# Shaping a nanobody against YloU

The target was YloU, a putative alkaline shock family protein from Anaerolineaceae. Its binding site combined a helix, carrying Leu, Phe, Lys and Gln side chains, with a neighboring strand whose backbone was open to hydrogen bonding.

Target sequence, possibly a single domain: MDEYADTKGKTTIDPGVLIKIAKLTALSVPGVSKMAPGIHSVDNLVKKNYAQGVRIEVENNTVYADLYLVLKNHVDLFKTGQTVQKKVSRAITEMVGMDVGKINVHIEDIDYSKEETA

Starting nanobody: QVQLVESGGGLVQAGGSLRLSCAASGLTKIILLMAWFRRAPGKEREFVAAIEWSGGSTYYADSVKGRFTISRDHAKNTVSLQMNSLRPEDTAVYYCAAAVTVEGGPDDDADRYNYWGQGTRVTVSA

Predicted structure:
């Protein structure tokens, strides 16, 4: 049952798992439309730590993430970004058991789709 | 290069009004939050007011509630501060600030504002 009781600070995990957790958690936040199509000014993807609008770095068992989002129109952008930051941090800590250093949330665009309003 | 340029400062008598404006230029990122801070002579910089750029929620320091109104103009990338019922205690250099990324750890406020203006001076005479 508790064969991994001392997992803090010792976990090595595929960055792809962290990327998926961050992506799905961010998309669950009201006001998030989609992940941005990946703005990276440097075509230096020597590490496979970026996909689908999420960049993950791990140092000393501590996760650092950058999330690139498109938000819906008529939401508080800063508050929504803070909610994403908090939920992703919590998801990583609770689901993976790793420490979180930084979660930076970049708002790349606003989705102006308006099917339900006049 | 991102620049925030404040305007509208000046000398005004107590009880008077003044409107500050801050224009953002050179932005390559969407503004999330804009704020006004002030530094009075011999004091540390203090928060005055902030506005969430898209949703429009506003925040005020207790010392200015009911007297100051923050507003924004999306088309001009401008934030304004309408200052009414001015007091000599409002004398300060007023700074505009902008946040374009939610940075840091979940509880870290240290990097909230990415850009700052040079300030505009407001003097309120008795």

All complexes here were modeled, and all outcomes were predicted rather than measured. Each trial mutated the binder, starting from the best design so far, and was compared with that design. Numbering runs sequentially along each chain, without an antibody scheme.

At the start, the binder's first binding loop, CDR1, lay against target Leu77, Phe78, Ile107, Asp109 and Ile110. CDR2 met the target near Asp76, and CDR3 reached both helix and strand.

## Around the rim of the site

The first trial paired Ile30Tyr with Pro106Tyr, and the predicted verdict was a greatly impaired binder. Ile30 in CDR1 had rested against target Asp109 and Ile110, while Pro106 in CDR3 only grazed the helix. The variant could not be placed reliably on the target. Either ring may have been too bulky, or the loop may have needed proline's stiffness.

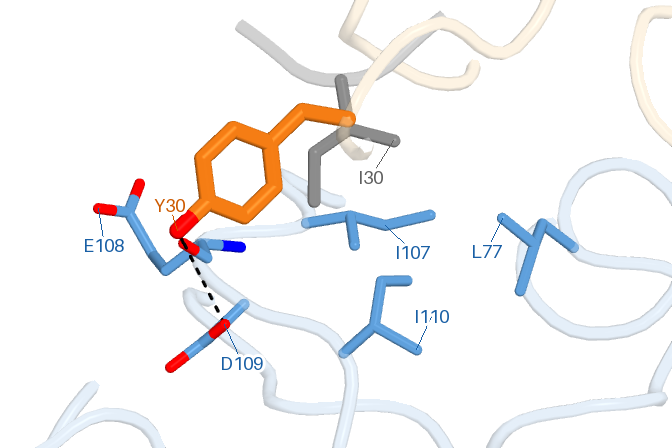
Ile30Tyr near target Ile107, Asp109 and Ile110, with the old side chain gray, the new one orange and target residues blue. Only one of the repeated predictions is pictured each time, with dashes for its possible hydrogen bonds; a bond that most other predictions lack is treated as absent in the text.

The variant with Ser54Gly, Pro106Leu and Arg112Ser behaved in the model as a severely compromised binder, with no dependable position on the target. Binder Ser54 had touched target Leu77 and hydrogen-bonded to the backbone of Val75, whereas the other two residues made only glancing contact. Glycine removed that hydroxyl, a plausible cost, though one inseparable from the other mutations.

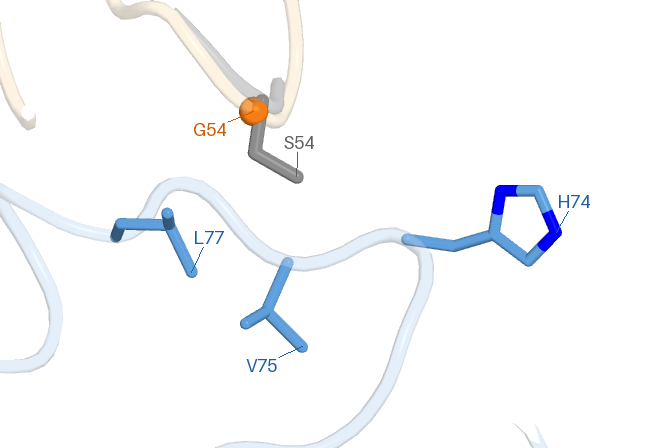
Ser54Gly, overlaid on the earlier pose, beside target His74, Val75 and Leu77.

## Facing the helix at target Phe78

Carrying Ala99Asp, the nanobody was expected to bind far more weakly. Ala99 in CDR3 had just brushed target Phe78, and the variant's placement was uncertain. A carboxylate is costly to shield from water, so it probably suited this spot beside an aromatic ring poorly.

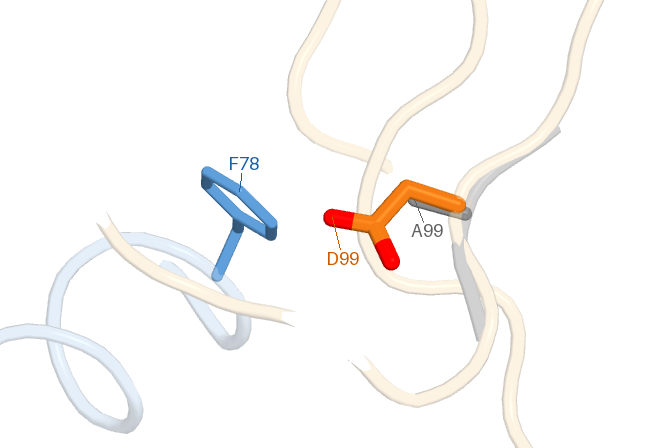
Ala99Asp, overlaid on the earlier pose, beside target Phe78.

For Glu52Lys, the computed verdict was a badly impaired binder. Glu52 in CDR2 had sat against target Asp76, so reversing its charge might have relieved a repulsion, yet no convincing complex emerged. Target Lys79 was also nearby, and the mutation may simply have exchanged one repulsion for another.

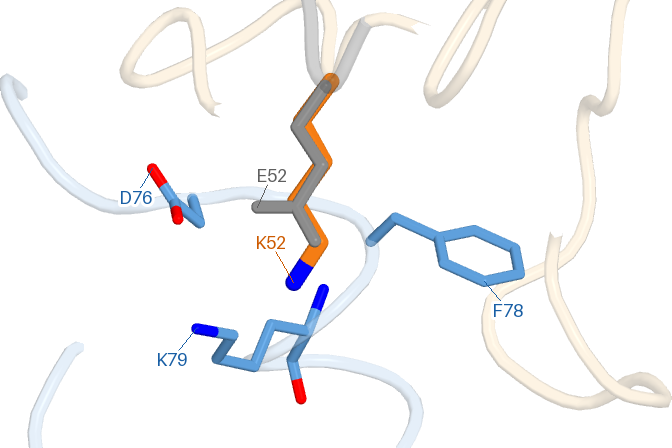
Glu52Lys, overlaid on the earlier pose, near target Asp76, Phe78 and Lys79.

Leu32Phe with Gly55Pro behaved as a heavily compromised binder in the prediction, and its contacts could not be trusted. Binder Leu32 had nestled among target Leu77, Phe78 and Ile107, and the backbone of binder Gly55 had bonded to target Asp76. Phenylalanine could have crowded the first site, while proline, which restricts the backbone and lacks an amide hydrogen, could have disturbed the second.

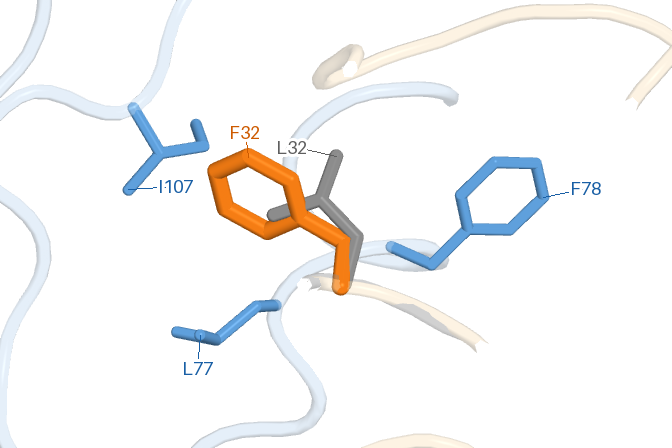
Leu32Phe, overlaid on the earlier pose, among target Leu77, Phe78 and Ile107.

With Leu33Phe and Val102Tyr, predicted binding was much weaker. Both original residues had leaned on target Phe78, and binder Val102 also met target Gly81 and Gln82 while pairing its backbone with Val105. No clear arrangement replaced these contacts, perhaps because there was too little room for the larger rings.

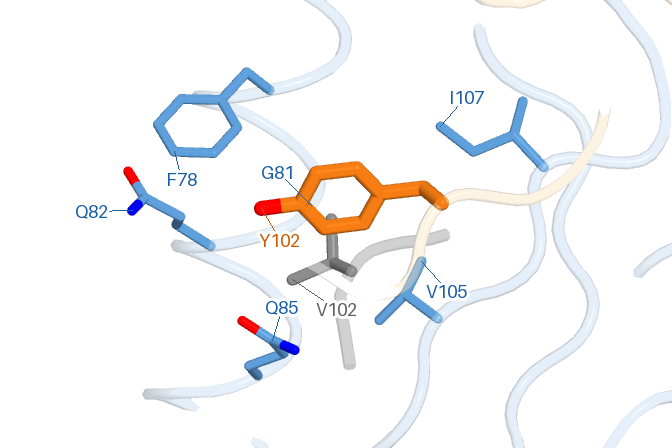
Val102Tyr among target Phe78, Gly81, Gln82 and Val105.

## The strand edge and target Lys79

Next came Tyr59Gly with Gly104Ser, and the predicted verdict was an improved binder. Binder Gly104 had made backbone hydrogen bonds to target Gln85, Ile103 and Asn104. Serine instead lay against target Lys102 and offered its hydroxyl to the backbone of Ile103. Binder position 59 lost a faint contact with target Lys79, while binder Glu52 gained a salt bridge to that lysine, and the CDR3 backbone found new bonds to target Gln85. Neither mutation could be credited alone, and both were carried forward.

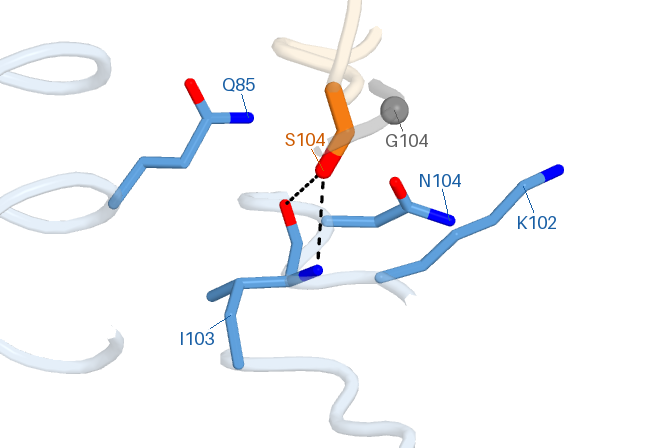
Gly104Ser beside target Gln85, Lys102, Ile103 and Asn104.

Variant Ser104Asn behaved as a better binder in the model and became the best design so far. Like serine, asparagine touched target Lys102 and bonded to the backbone of Ile103. Its amide may have fitted that edge better, but the contacts did not explain the gain, since neighboring CDR3 residues actually lost interactions.

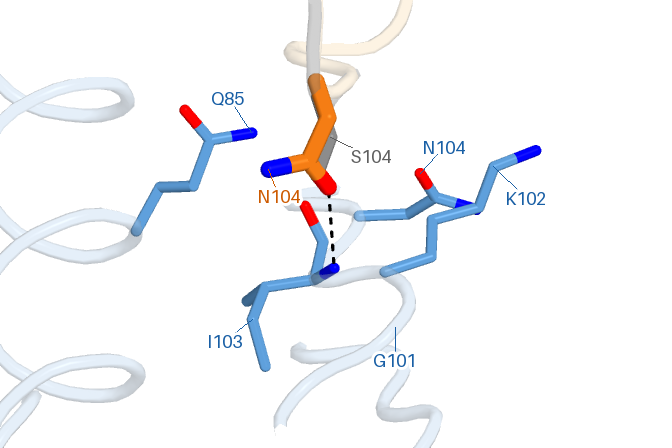
Ser104Asn beside target Gly101, Lys102 and Ile103.

Carrying Ser57Tyr, Gly59Tyr and Glu103Thr, the nanobody was predicted to bind more strongly, and all three mutations were kept. Binder Ser57 had by then been hydrogen-bonding to target Lys79. Now Tyr57 lay against the lysine and the restored Tyr59 supplied the hydrogen bond, a sensible match for a long hydrocarbon chain with a charged tip. Binder position 103 traded a backbone bond to target Gln85 for a threonine hydrogen bond to target Asn104. The binder's own Asn104 also gained a bond to the backbone of target Gly101. Which mutation mattered most remained open.

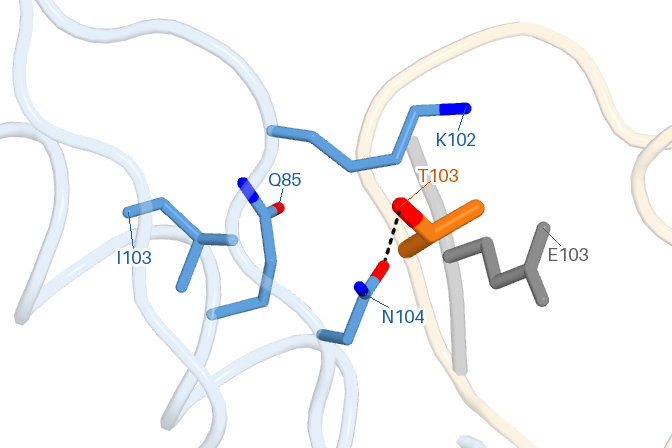
Glu103Thr near target Gln85, Lys102 and Asn104.

## From target Leu77 across to the strand

For Leu32Ile with Ser54His, the modeled verdict was a greatly impaired binder. Binder position 32 shifted from target Ile107 to Leu77. Histidine only skimmed Leu77, whose backbone the serine had been bonding to. New contacts formed along the target strand, but binder Leu33 left target Phe78 and the salt bridge to Lys79 disappeared. Extra grip on the strand apparently could not replace the hold on the helix.

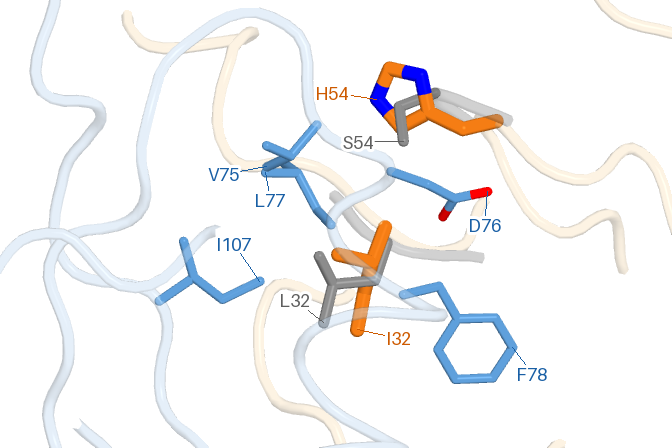
Leu32Ile and Ser54His around target Leu77, Phe78 and Ile107.

The Tyr59His and Asn104Asp variant behaved as a compromised binder in the prediction. Histidine lost the hydrogen bond to target Lys79. Aspartate bonded to target Gln85 but gave up the backbone of Gly101 and Ile103, possibly because a carboxylate, unlike an amide, cannot donate hydrogen bonds to carbonyls.

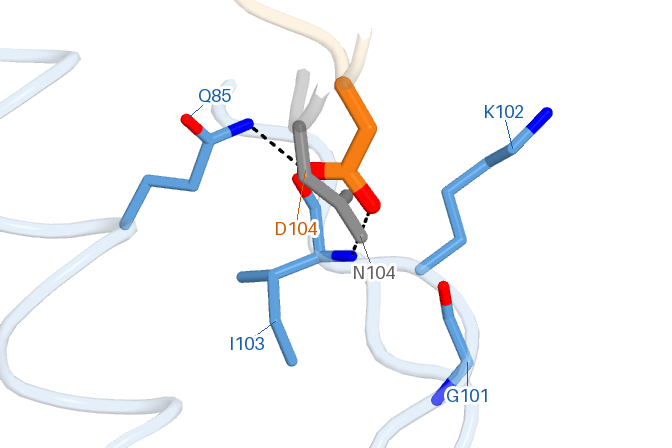
Asn104Asp near target Gln85, Gly101 and Ile103.

With Leu32Pro, Ser54Lys and Arg112Gln, binding was expected to be far weaker, and the model settled on no reliable complex. Binder Leu32 had contacted target Ile107, Ser54 had bonded to target Leu77, and Arg112 had scarcely reached target Phe78. Proline may have distorted CDR1, or lysine may have overfilled the serine's place.

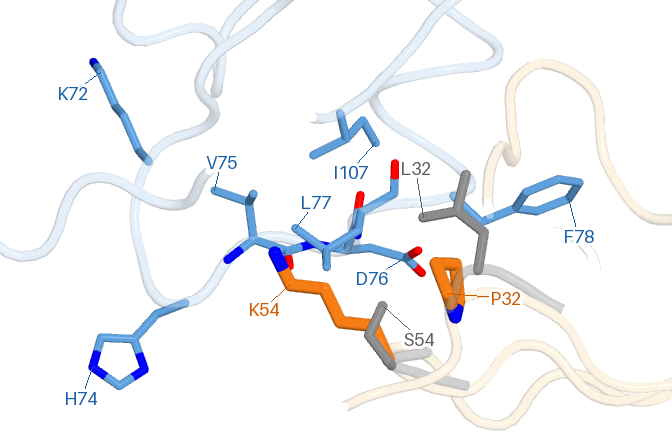
Ser54Lys and Leu32Pro, overlaid on the earlier pose, near target Asp76, Leu77, Phe78 and Ile107.

## CDR3 between helix and strand

Asn104Gln was tried alone, and the computed verdict was an impaired binder. Glutamine still touched target Gln85 and Lys102 but lost the bonds to the backbone of Gly101 and Ile103. Binder Thr103 also let go of target Asn104. The amide was the same and the chain just one carbon longer, which suggested that reach mattered here.

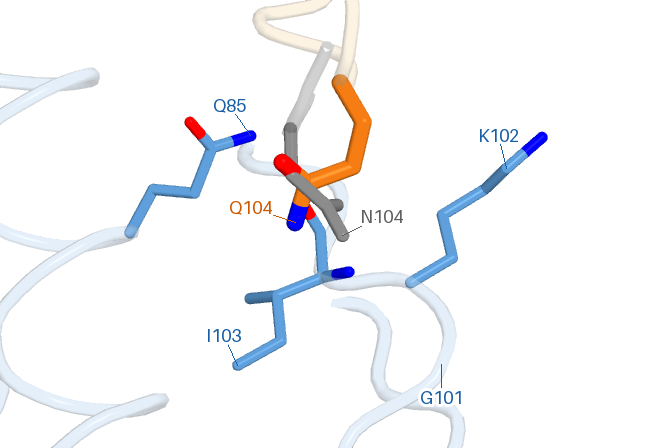
Asn104Gln beside target Gln85, Gly101, Lys102 and Ile103.

Val102Leu with Asp107Leu behaved as a poorer binder in the model. Leu102 kept valine's contacts and added target Gln85, while binder position 107 drew back from target Phe78. Binder Tyr59 and Thr103 lost their side-chain hydrogen bonds, so added local contact may have come at the expense of the wider fit.

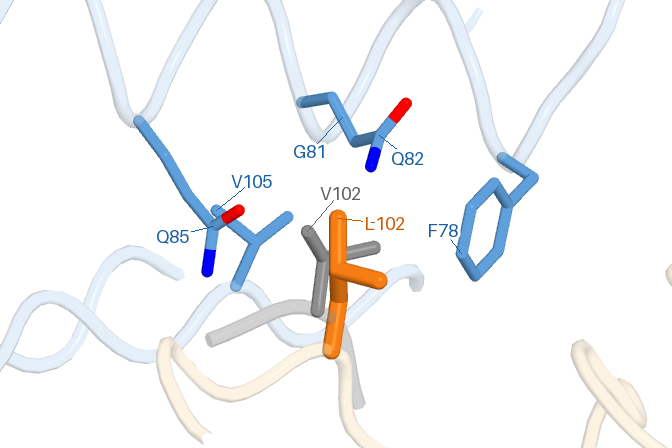
Val102Leu among target Phe78, Gly81, Gln82 and Gln85.

Carrying Thr103Arg, Asn104Ile and Arg112Ala, the nanobody was predicted to bind about as well as the best design so far, which stayed in place. The variant sat differently, however. Binder Ile104 took on much of Val102's former role, meeting target Leu77, Phe78 and Gly81 and pairing with the backbone of Val105. Binder Arg103 lay against target His106, and Ala112 made no lasting contact. Similar outcomes can thus hide different interfaces.

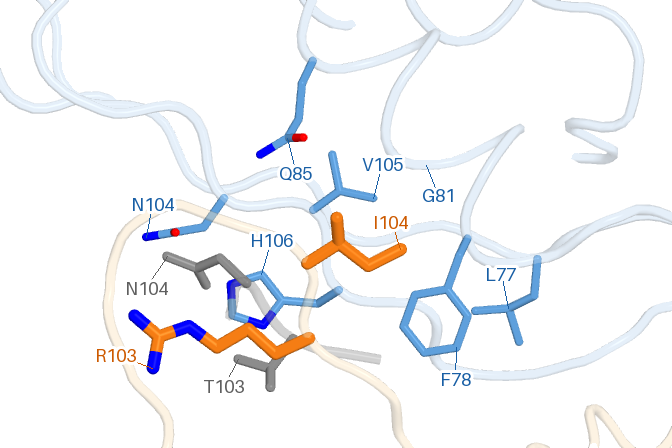
Asn104Ile and Thr103Arg near target Phe78, Val105 and His106, with the old binder overlaid on the new pose.

## Target Ile107, Lys79 and Asn104

For Leu32Gly, the predicted verdict was a severely impaired binder. The side chain that had covered target Ile107 was gone, and no trustworthy placement remained. Lost hydrophobic contact and a floppier CDR1 were both plausible causes.

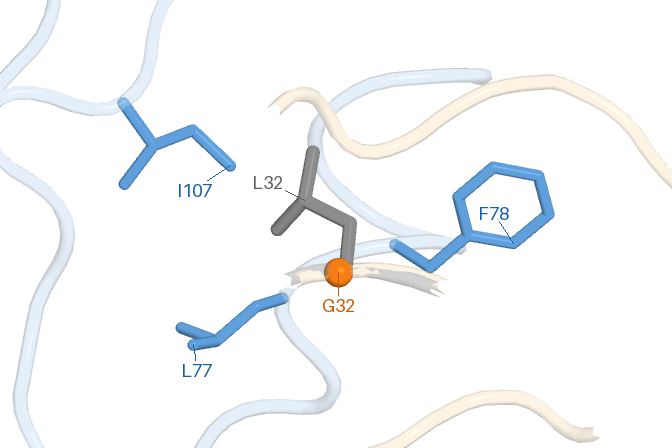
Leu32Gly, overlaid on the earlier pose, near target Leu77, Phe78 and Ile107.

Glu52Tyr with Thr103Ile behaved in the model as a deeply compromised binder, without a well-defined complex. Tyrosine could not reproduce the salt bridge to target Lys79, and isoleucine lacked the hydroxyl that had bonded to target Asn104. Either loss could have been responsible.

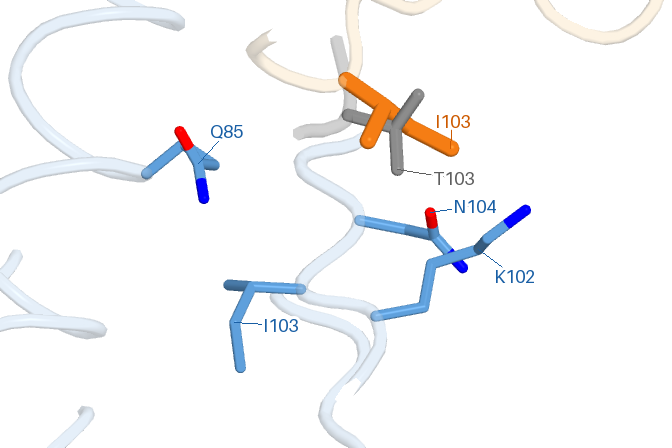
Thr103Ile, overlaid on the earlier pose, near target Gln85 and Asn104.

## The whole interface

The best design overall came from the ninth trial and was predicted to bind far better than the start. With Tyr59 restored, its net mutations were Ser57Tyr, Glu103Thr and Gly104Asn.

Final nanobody: QVQLVESGGGLVQAGGSLRLSCAASGLTKIILLMAWFRRAPGKEREFVAAIEWSGGYTYYADSVKGRFTISRDHAKNTVSLQMNSLRPEDTAVYYCAAAVTVTNGPDDDADRYNYWGQGTRVTVSA

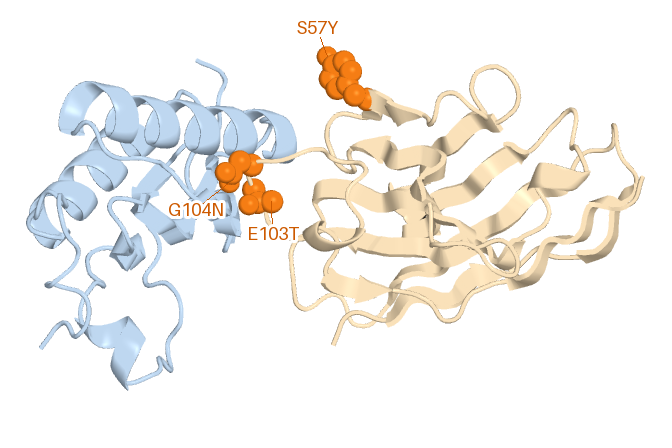
The final complex, with the target pale blue, the binder pale orange and side chains that differ from the start as orange spheres.

Against this target, the predictions favored medium-sized aliphatic side chains on the hydrophobic patch: binder Ile30 and Leu32 on target Ile107, and binder Leu33 and Val102 on target Phe78. In CDR2, they favored a small hydroxyl at position 54 for the backbone of target Leu77, with an acid at 52 and tyrosines at 57 and 59 around target Lys79. Along the strand, they favored backbone pairing at binder position 102, threonine at 103 and, in this pose, a short hydrogen-bond donor at 104, preferably asparagine.

The clearest things to avoid, each predicted to weaken binding alone, were glycine at binder position 32, lysine at 52, aspartate at 99 and glutamine at 104. Aromatic replacements on the hydrophobic patch and new prolines in CDR1 or CDR2 also fared badly, though they were only tested alongside other mutations.